Designing an antibody Fv against a bacterial DUF2795 domain-containing protein

The target sequence: MAKLNPIQVQKHLKGVDYPANREELIKRAQQNGADENAISVLQQIPDREYQAPTEVSEAVGDIV

The starting Fv: VH: QVQLQQSGAELVKPGASVKLSCTPSGFTSDIIVVQWVKQRPEQGLEWIGRIYLSSGNTKYDPKFQGKATITADTSSNTAYLQLSSLTSEDTAVYYCASREFLDDDDELGYYWGQGTTVTVSS VL: DIEMTQSPSSLGVSVGEKVTMSCKSSQNLFNSAFNINLLAWYQQKPGQSPKLLIYWASNRASGVPDRFTGTGSGTDFTLTISSVKAEDLAVYYCQQSLNGRYTFGAGTKLELK

Backbone model:
């Protein structure tokens, strides 16, 4: 399977209203049809409030 | 075509401070992380810390807290490493290095600058 | 704080020999969400900047010859050079990247006998 990176994770987060916490990001990804791997990535980023898409991308970048 | 351009060599006295620069070019990603790495003469690589250029978000190795300050200037697309209270132990080559995340699945960009020599001499 | 231990610290070789070198991490570097090991190998020739050889423990970077192979998972990793060339004389560093922190091992120096 293709390995996920911040760009590919962001494709699952279209339509998120920021600020958003991790739970809200996961819910949006699920609504957008994200698979188990994408959800697992989001479960590993810090559980905090994210102010913008770039903060999520950086959090994902730190775990790949 | 991707490059990390580092500032020129520095000859400085003990107790002074120095600010080194690293300017990425040729990257296609909005997410650019710049790492700073120290290498003393005939020694190994020591990670100092990293910064995301767009946000200024940093992480440091604890050994460099109080010694190193990493900043970025988004208008010039440049990362900086400031070293304070210089001693002979700070004489080293300082590299910047970067990762780039691409929209192609299994591809990561890893790049290194040419290094900046800092010499601390009385 | 993750410790990266490389062995041996130096290794004398003849051209054409197969060599292996070890990198051990104090913590598990496997990330199951990505199915990757957060481990890279770098080559540094005298007077030069480091160059990426292997990322994610086993993926060769672009332009890296097939004689370089990374293996291992979790805490134990190996870099193998199947048939050493004179141009391979360098110091080899492993680096972990867990949680956005990038700790290096002390290096393994490869030199001619």
């Amino acid at each position: 399977m293709a390995k996920l990176n911040p760009i590919q994770v962001q494709k699952h987060l279209k339509g998120v209203d920021y600020p958003a916490n991790r739970e809200e990001l996961i819910k949006r990804a699920q609504q957008n049809g994200a698979d188990e791997n994408a959800i697992s990535v989001l479960q590993q980023i810090p559980d905090r409030e994210y102010q913008a898409p770039t903060e999520v991308s950086e959090a994902v970048g730190d775990i790949v | 075509q991707v490059q990390l351009q580092q500032s020129g060599a520095e000859l400085v006295k003990p107790g002074a401070s120095v600010k080194l620069s690293c300017t990425p070019s040729g990257f296609t990603s909005d997410i650019i992380v710049v790492q700073w790495v120290k290498q003393r003469p005939e020694q190994g690589l020591e990670w100092i810390g990293r910064i995301y250029l767009s946000s200024g978000n940093t992480k440091y190795d604890p050994k460099f807290q109080g010694k190193a300050t990493i900043t970025a200037d988004t208008s010039s697309n440049t990362a900086y490493l400031q070293l304070s209270s210089l001693t002979s132990e700070d004489t080293a080559v300082y590299y910047c290095a970067s990762r780039e995340f691409l929209d192609d699945d299994d591809e990561l960009g890893y790049y290194w600058g040419q290094g900046t020599t800092v010499t601390v001499s009385s | 704080d993750i410790e990266m231990t490389q062995s041996p610290s130096s290794l004398g070789v003849s051209v054409g020999e197969k060599v292996t070198m070890s990198c051990k991490s104090s913590q598990n570097l496997f990330n199951s969400a990505f199915n990757i090991n957060l481990l890279a190998w770098y080559q540094q020739k005298p007077g030069q900047s480091p160059k990426l050889l292997i990322y994610w423990a086993s993926n060769r970077a672009s332009g890296v010859p097939d004689r370089f192979t990374g293996t291992g998972s979790g805490t134990d990793f190996t870099l193998t050079i199947s048939s050493v060339k004179a141009e391979d004389l360098a110091v080899y560093y492993c680096q972990q990247s867990l949680n956005g922190r990038y700790t290096f091992g002390a290096g393994t120096k490869l030199e001619l006998k």

Numbering runs sequentially along each chain shown. Binder residues carry the label VH or VL, and unlabelled residues belong to the target. All structures and binding outcomes here are computed predictions, with no experiment behind them.

The site is largely helical. At the start, VH Arg50 and VH Lys59 form salt bridges with Asp62, while VH Tyr52 and VH Ser55 engage Glu58. VH Phe101 lies against Pro6, Gly61 and Val64, VH Asp103 pairs with Lys11, and VL Phe34 covers Leu4, Val41, Ile63 and Val64. Each variant is made from, and compared with, the best design so far, called the reference. Swaps carry forward only when a variant becomes the reference.

1. Would VH Y52L leave the Fv binding any differently from the reference? Yes, it is predicted to bind more weakly. In CDR-H2, leucine still rests against Glu58 and Asp62 but cannot supply tyrosine's hydrogen bonds to Asp62 and the Glu58 backbone. New contacts nearby, including a backbone hydrogen bond from VH Leu53 to Glu58, apparently fail to compensate in this setting.

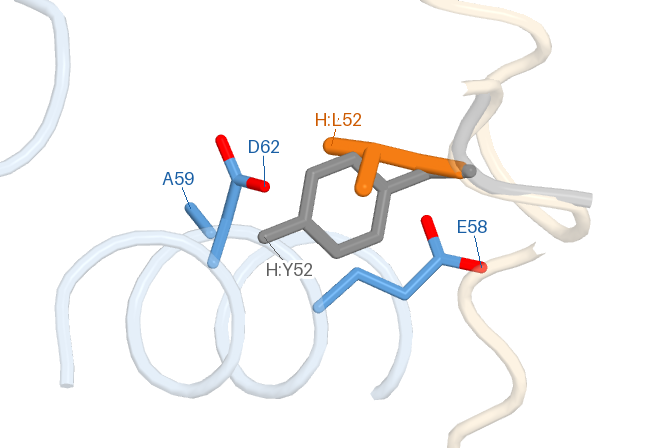
VH Y52L near Glu58 and Asp62, with the old binder laid onto the new pose, the old side chain gray, the new one orange and target residues blue. These views use one predicted model apiece and draw its polar contacts as dashes; the description keeps to bonds found in a majority of the models.

2. What do you predict VH N57D and VH D103E do to target engagement? Probably nothing appreciable. The longer glutamate in CDR-H3 preserves the Lys11 salt bridge, the Ile7 contact and the backbone hydrogen bond to Gln8. VH Asp57 brings a like charge close to Asp62, yet the pair shows no net cost.

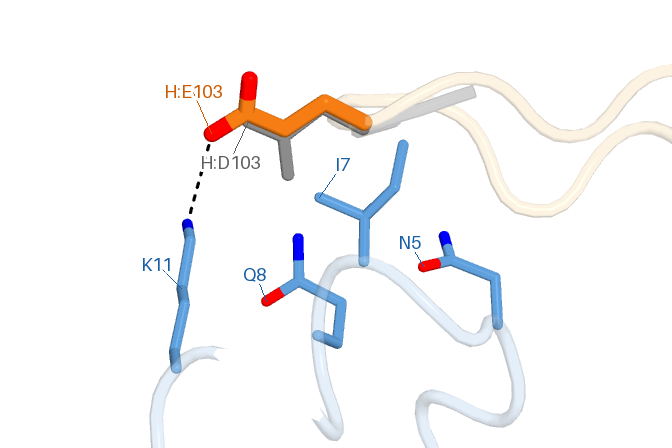
VH D103E beside Ile7, Gln8 and Lys11.

3. Do VH F101S, VL L38V, VL N59P and VL L98R give the target a stronger partner? No, the prediction is a weaker one. Serine gives up the ring's contacts with Pro6, Gly61 and Val64, and the Lys11 salt bridge disappears. VL residue 38 still meets Val64, while the other VL positions have no stable contact before or after. The missing ring is a plausible cause, though not isolated here.

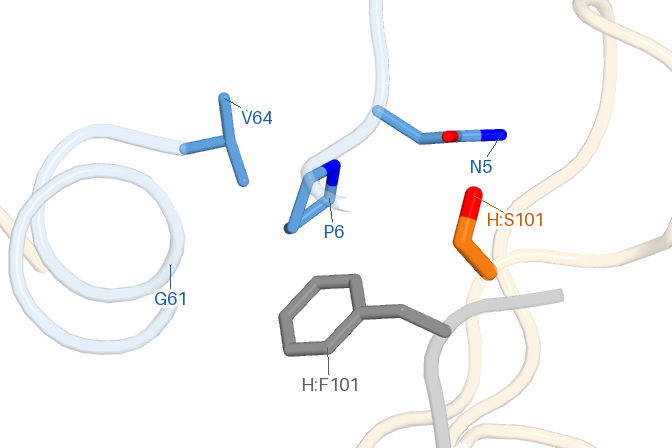
VH F101S with Pro6, Gly61 and Val64.

4. Would VH D103P, VH D105V, VH D106T and VL G100A alter binding? No, modelled binding is essentially the same. Proline forfeits the Lys11 salt bridge, and VL Ala100 touches Asp62 without glycine's backbone hydrogen bond. Meanwhile, VH Val105 gains a backbone hydrogen bond to Asn5, and VH Thr106 settles against Lys3. These gains and losses may cancel.

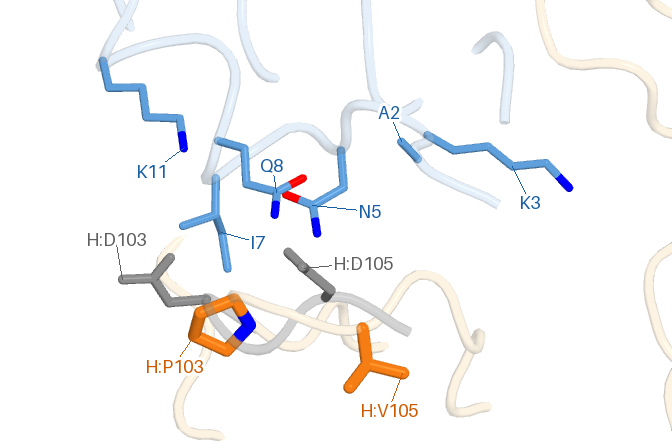
VH D103P and VH D105V near Asn5, Ile7, Gln8 and Lys11.

5. What follows for engagement from VH I32P, VH Y52L, VH N57D and VH D103E together? It is predicted to strengthen, and this variant becomes the reference. In CDR-H1, proline reaches Glu58 where isoleucine had no lasting contact. VH Asp57 now pairs with Arg48, VH Ser54 hydrogen-bonds to Thr54, and the VH Leu53 backbone bonds to Glu58. Tyrosine's hydrogen bonds and the Lys11 bridge are lost. Proline is the only previously untried swap and may help seat the neighbouring loop, but the gain belongs to the combination.

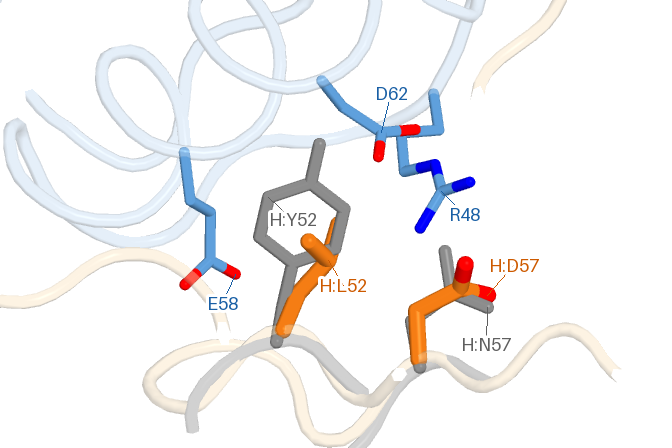
VH Y52L and VH N57D near Arg48, Glu58 and Asp62, with the old binder laid onto the new pose.

6. Is the Fv a stronger partner with VH S54L and VH S55F? No, it is predicted to be far weaker. These bulky CDR-H2 residues keep their backbone bonds to Glu58, and phenylalanine reaches Arg48 and Tyr50. However, the serine hydroxyl bonds to Thr54 and Glu58 vanish, as do some VL contacts with Leu4 and Val64. Nonpolar bulk seems poorly suited to this polar patch.

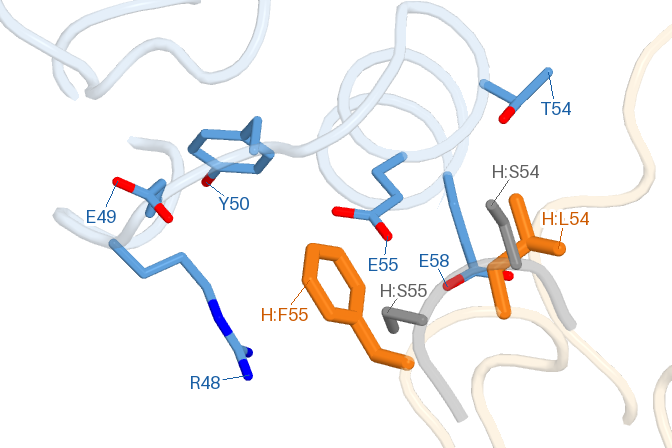
VH S54L and VH S55F among Arg48, Tyr50, Thr54, Glu55 and Glu58.

7. Would VL I36V and VL S97N make the Fv bind differently? Yes, more strongly by prediction, and both swaps enter the reference. In CDR-L3, asparagine hydrogen-bonds to the Val64 backbone, which the shorter serine may not reach. In CDR-L1, valine meets Lys3 instead of Leu4 and Val64. VH Asp106 also pairs with Lys3, and VH Arg99 bonds to the Val64 backbone as VL Trp56 stops doing so. Neither swap can be credited alone.

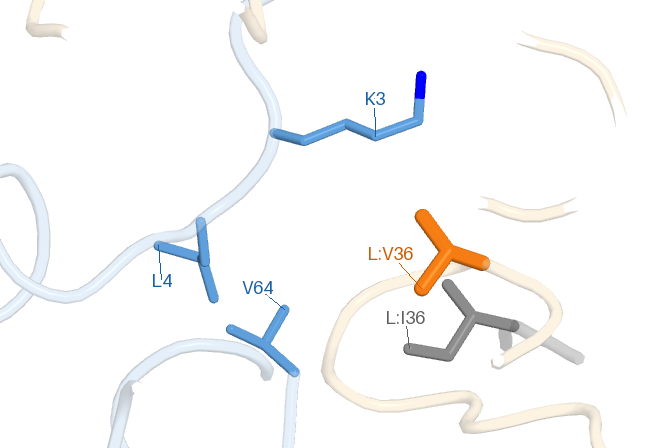
VL I36V with Lys3, Leu4 and Val64.

8. What consequence for engagement do you expect from VL W56Y? The expected result is weaker engagement. Tryptophan in CDR-L2 spans Lys3 and Val64, whereas tyrosine reaches only Lys3, and the VH Asp106 salt bridge to Lys3 is lost. The broader ring probably helps hold both ends of the target chain.

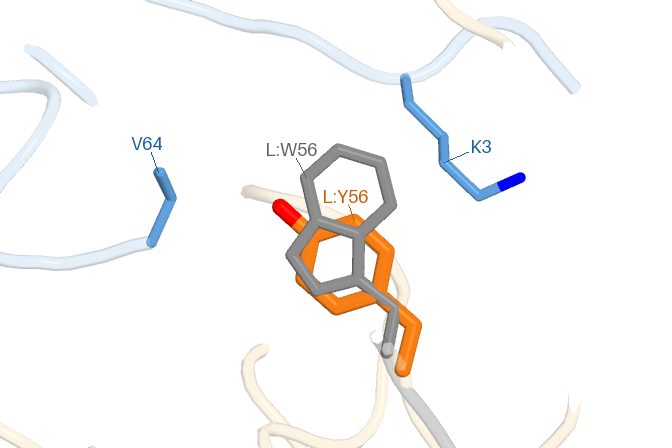
VL W56Y beside Lys3 and Val64.

9. Could VH F101W and VL G100F give the target a stronger partner? No, the computed partner is much weaker. Tryptophan retains Asn5 and Pro6 but loses Gly61 and Val64. The VH Leu102 backbone bond to Asn5 and the Lys3 salt bridge also go, although VL Phe100 gains contact with Asp62 and Ile63. Either enlargement could be disturbing the fit.

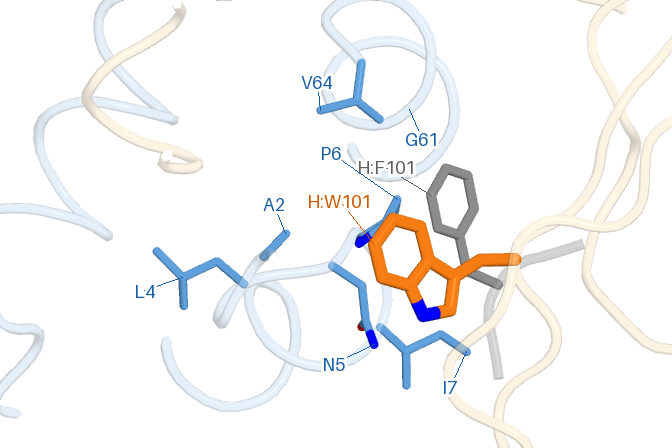
VH F101W near Asn5, Pro6, Gly61 and Val64.

10. Would binding change with VH P32I and VL V36I? Yes, it is predicted to weaken. Both swaps restore starting residues. VH Ile32 only grazes Glu58, and VH Ser54 sits less closely against Thr54, while VL Ile36 regains Val64. Looser seating of the VH loops is one possible explanation, but the swaps are not separated.

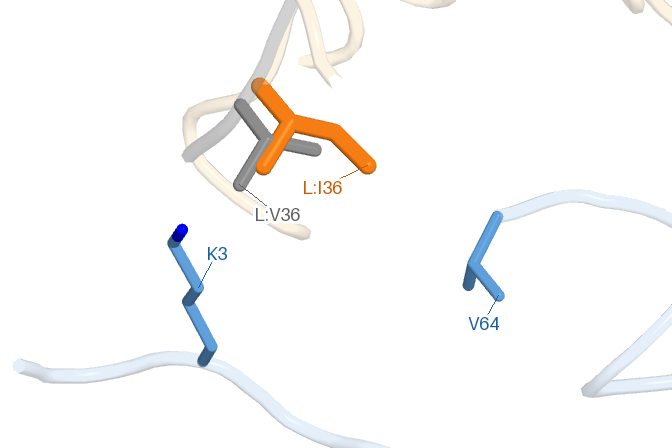
VL V36I beside Lys3 and Val64.

11. How do you predict engagement responds to VH S55N and VL Y102T? It weakens in the model. VH Ser55 hydrogen-bonds to Glu58 through both backbone and hydroxyl, whereas asparagine merely brushes it. The CDR-L3 swap removes a faint contact with Asp62. Polarity alone may be insufficient at VH position 55, though the VL swap could contribute.

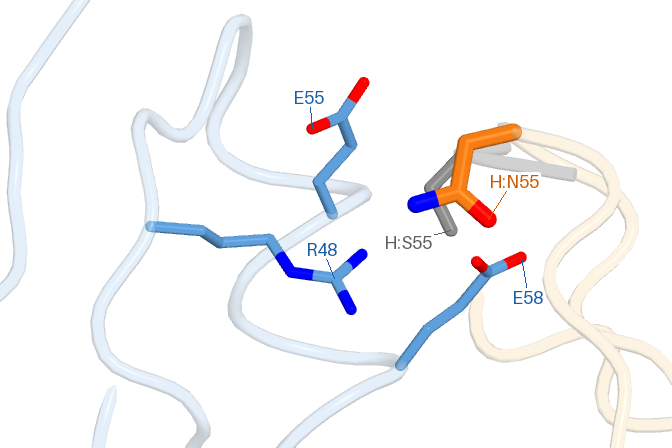
VH S55N with Arg48, Glu55 and Glu58.

12. Does VH F101L make a stronger partner than the reference? No, a far weaker one is predicted. Leucine keeps Asn5 and Pro6 but loses Gly61 and Val64, and the adjacent VH Leu102 loses its backbone bond to Asn5. This lone swap suggests that the site needs phenylalanine's flat shape and reach as well as its hydrophobicity.

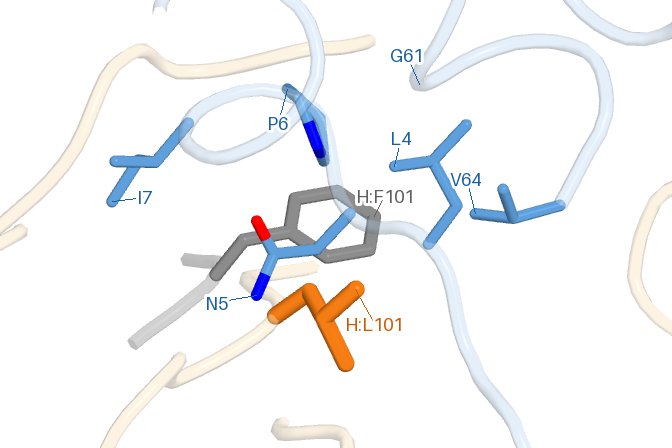
VH F101L among Asn5, Pro6, Gly61 and Val64.

13. Would VH V33S make any difference to binding? Yes, predicted binding is stronger, and this variant becomes the reference. Neither valine nor serine at this CDR-H1 position touches the target consistently, so the contacts do not explain the gain.

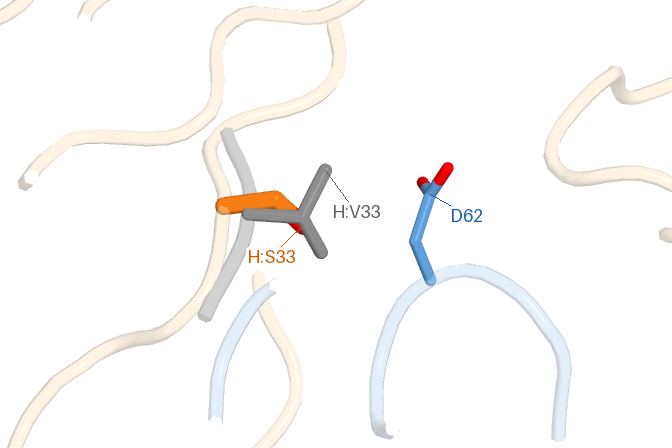
VH V33S shown with Asp62.

14. What should VH S54A and VL N35D do to engagement? The prediction is essentially no change. Alanine loses the hydrogen bond to Thr54 but still lies against it and keeps the backbone bond to Glu58. The CDR-L1 aspartate makes no stable contact where asparagine skimmed Lys3. Both lost interactions appear dispensable.

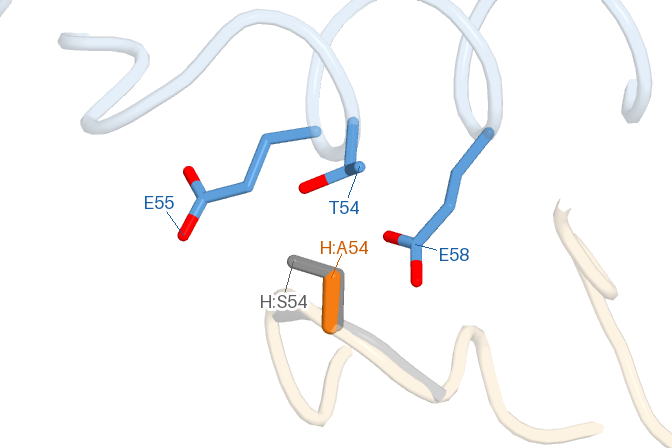
VH S54A near Thr54, Glu55 and Glu58.

15. Does the target gain a stronger partner from VH P32S and VL G100D? No, the modelled partner is weaker. Serine touches Glu58 as proline does, while aspartate loses glycine's marginal contact with Asp62. The contacts offer little explanation, though a more flexible CDR-H1 or an added negative charge near an acidic surface might be responsible.

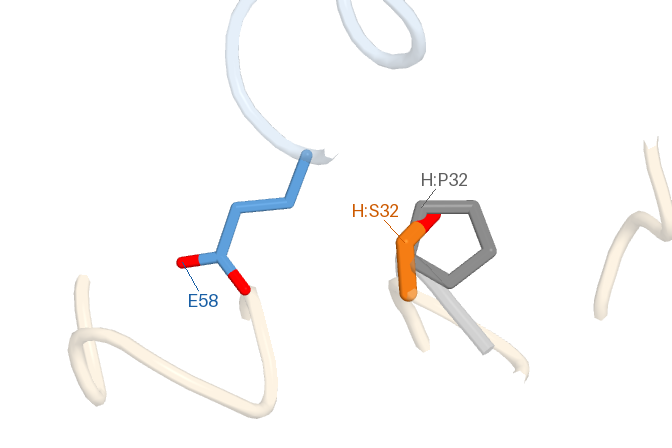
VH P32S beside Glu58.

16. Would the Fv bind differently with VH P32I and VH L52Y? Yes, it is predicted to bind far more weakly. Tyrosine recovers hydrogen bonds to Glu58 and Asp62, but VH residue 32 leaves Glu58, the VH Leu53 backbone bond breaks, and VH Ser54 loses Thr54. One residue's added bonds apparently cannot offset poorer seating of its neighbours.

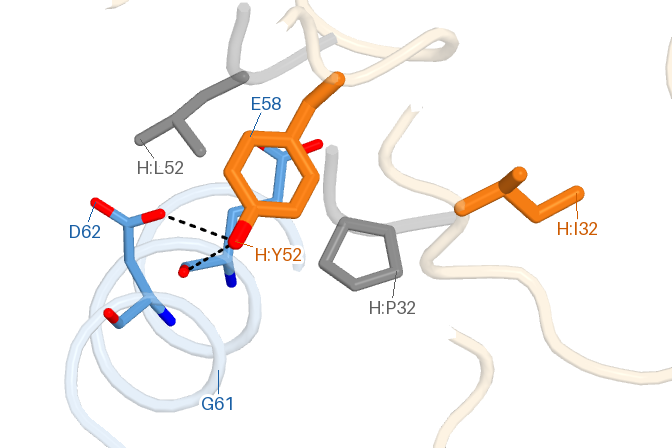
VH L52Y and VH P32I near Glu58, Gly61 and Asp62, with the old binder laid onto the new pose.

17. What do you predict for engagement with VH S54A alone? Probably no change. Again the hydroxyl bond to Thr54 goes, while contact with Thr54 and the backbone bond to Glu58 remain. A small side chain seems sufficient here, with or without the hydroxyl.

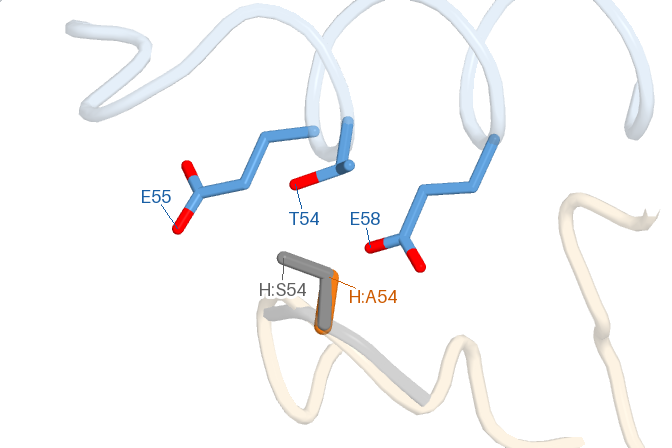
VH S54A with Thr54, Glu55 and Glu58.

18. Do VH D30T and VH L52Y offer the target a stronger partner? No, a weaker one is predicted. Threonine in CDR-H1 loses a glancing contact with Thr54. Tyrosine adds a hydrogen bond to Asp62, but close contacts lapse between VH Ser54 and Thr54, VL Phe34 and Val60, and VL Val36 and Lys3. With VH Pro32 present, leucine may fit better, although the accompanying swap leaves this uncertain.

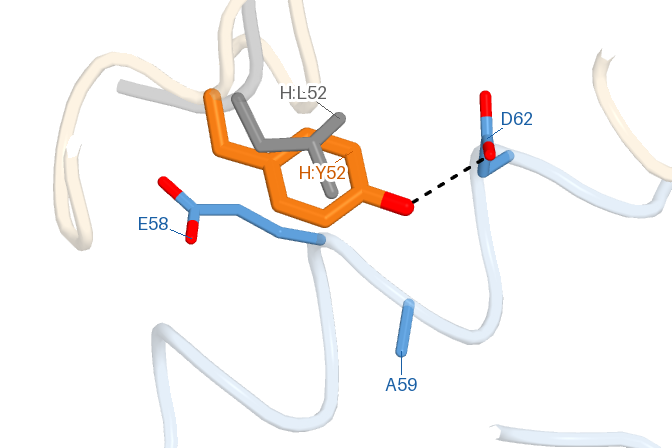
VH L52Y beside Glu58, Ala59 and Asp62.

The best design overall is variant 13, which is predicted to bind far better than the start and has a confidently modelled interface. It carries I32P, V33S, Y52L, N57D and D103E in VH, with I36V and S97N in VL.

The final Fv: VH: QVQLQQSGAELVKPGASVKLSCTPSGFTSDIPSVQWVKQRPEQGLEWIGRILLSSGDTKYDPKFQGKATITADTSSNTAYLQLSSLTSEDTAVYYCASREFLEDDDELGYYWGQGTTVTVSS VL: DIEMTQSPSSLGVSVGEKVTMSCKSSQNLFNSAFNVNLLAWYQQKPGQSPKLLIYWASNRASGVPDRFTGTGSGTDFTLTISSVKAEDLAVYYCQQNLNGRYTFGAGTKLELK

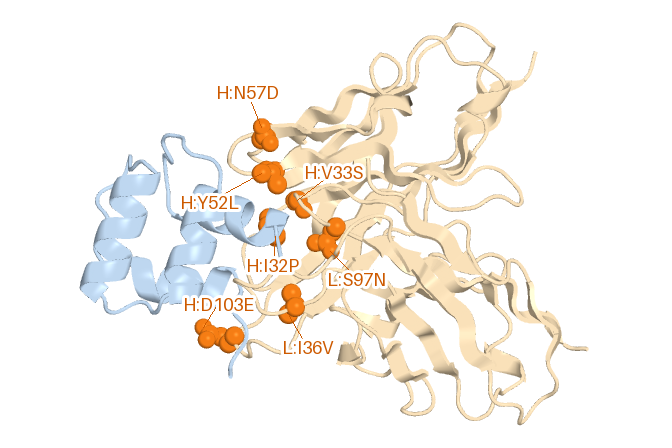
The whole final complex, with the target pale blue, the binder pale orange and side chains that differ from the start as orange spheres.

What does this target want from a binder? Along its acidic helix, the predictions favor positive charges at VH Arg50 and VH Lys59 facing Asp62, with the backbone of VH residues 53 to 55 hydrogen-bonding to Glu58. They favor serine or alanine at VH 54, serine at VH 55, and VH Pro32 together with VH Leu52, although that leucine alone is unfavorable. VH Ser33 helps without a steady contact.

Where the target's chain ends meet, the predictions favor phenylalanine at VH 101, spanning Pro6, Gly61 and Val64, and tryptophan at VL 56, spanning Lys3 and Val64. VL Val36 and VL Asn97 are favored as a pair. VL Phe34, never varied, covers the adjoining hydrophobic patch. In the final model, VH Glu103 and VH Asp106 pair with Lys11 and Lys3, though an earlier variant lacking acids at both positions holds level.

The predictions argue against replacing VH Phe101, shrinking VL Trp56, or adding bulk at VH 54 and 55 together. Removing VH Pro32 and putting a large or acidic residue at VL 100 also look unfavorable, although that evidence comes only from combined swaps.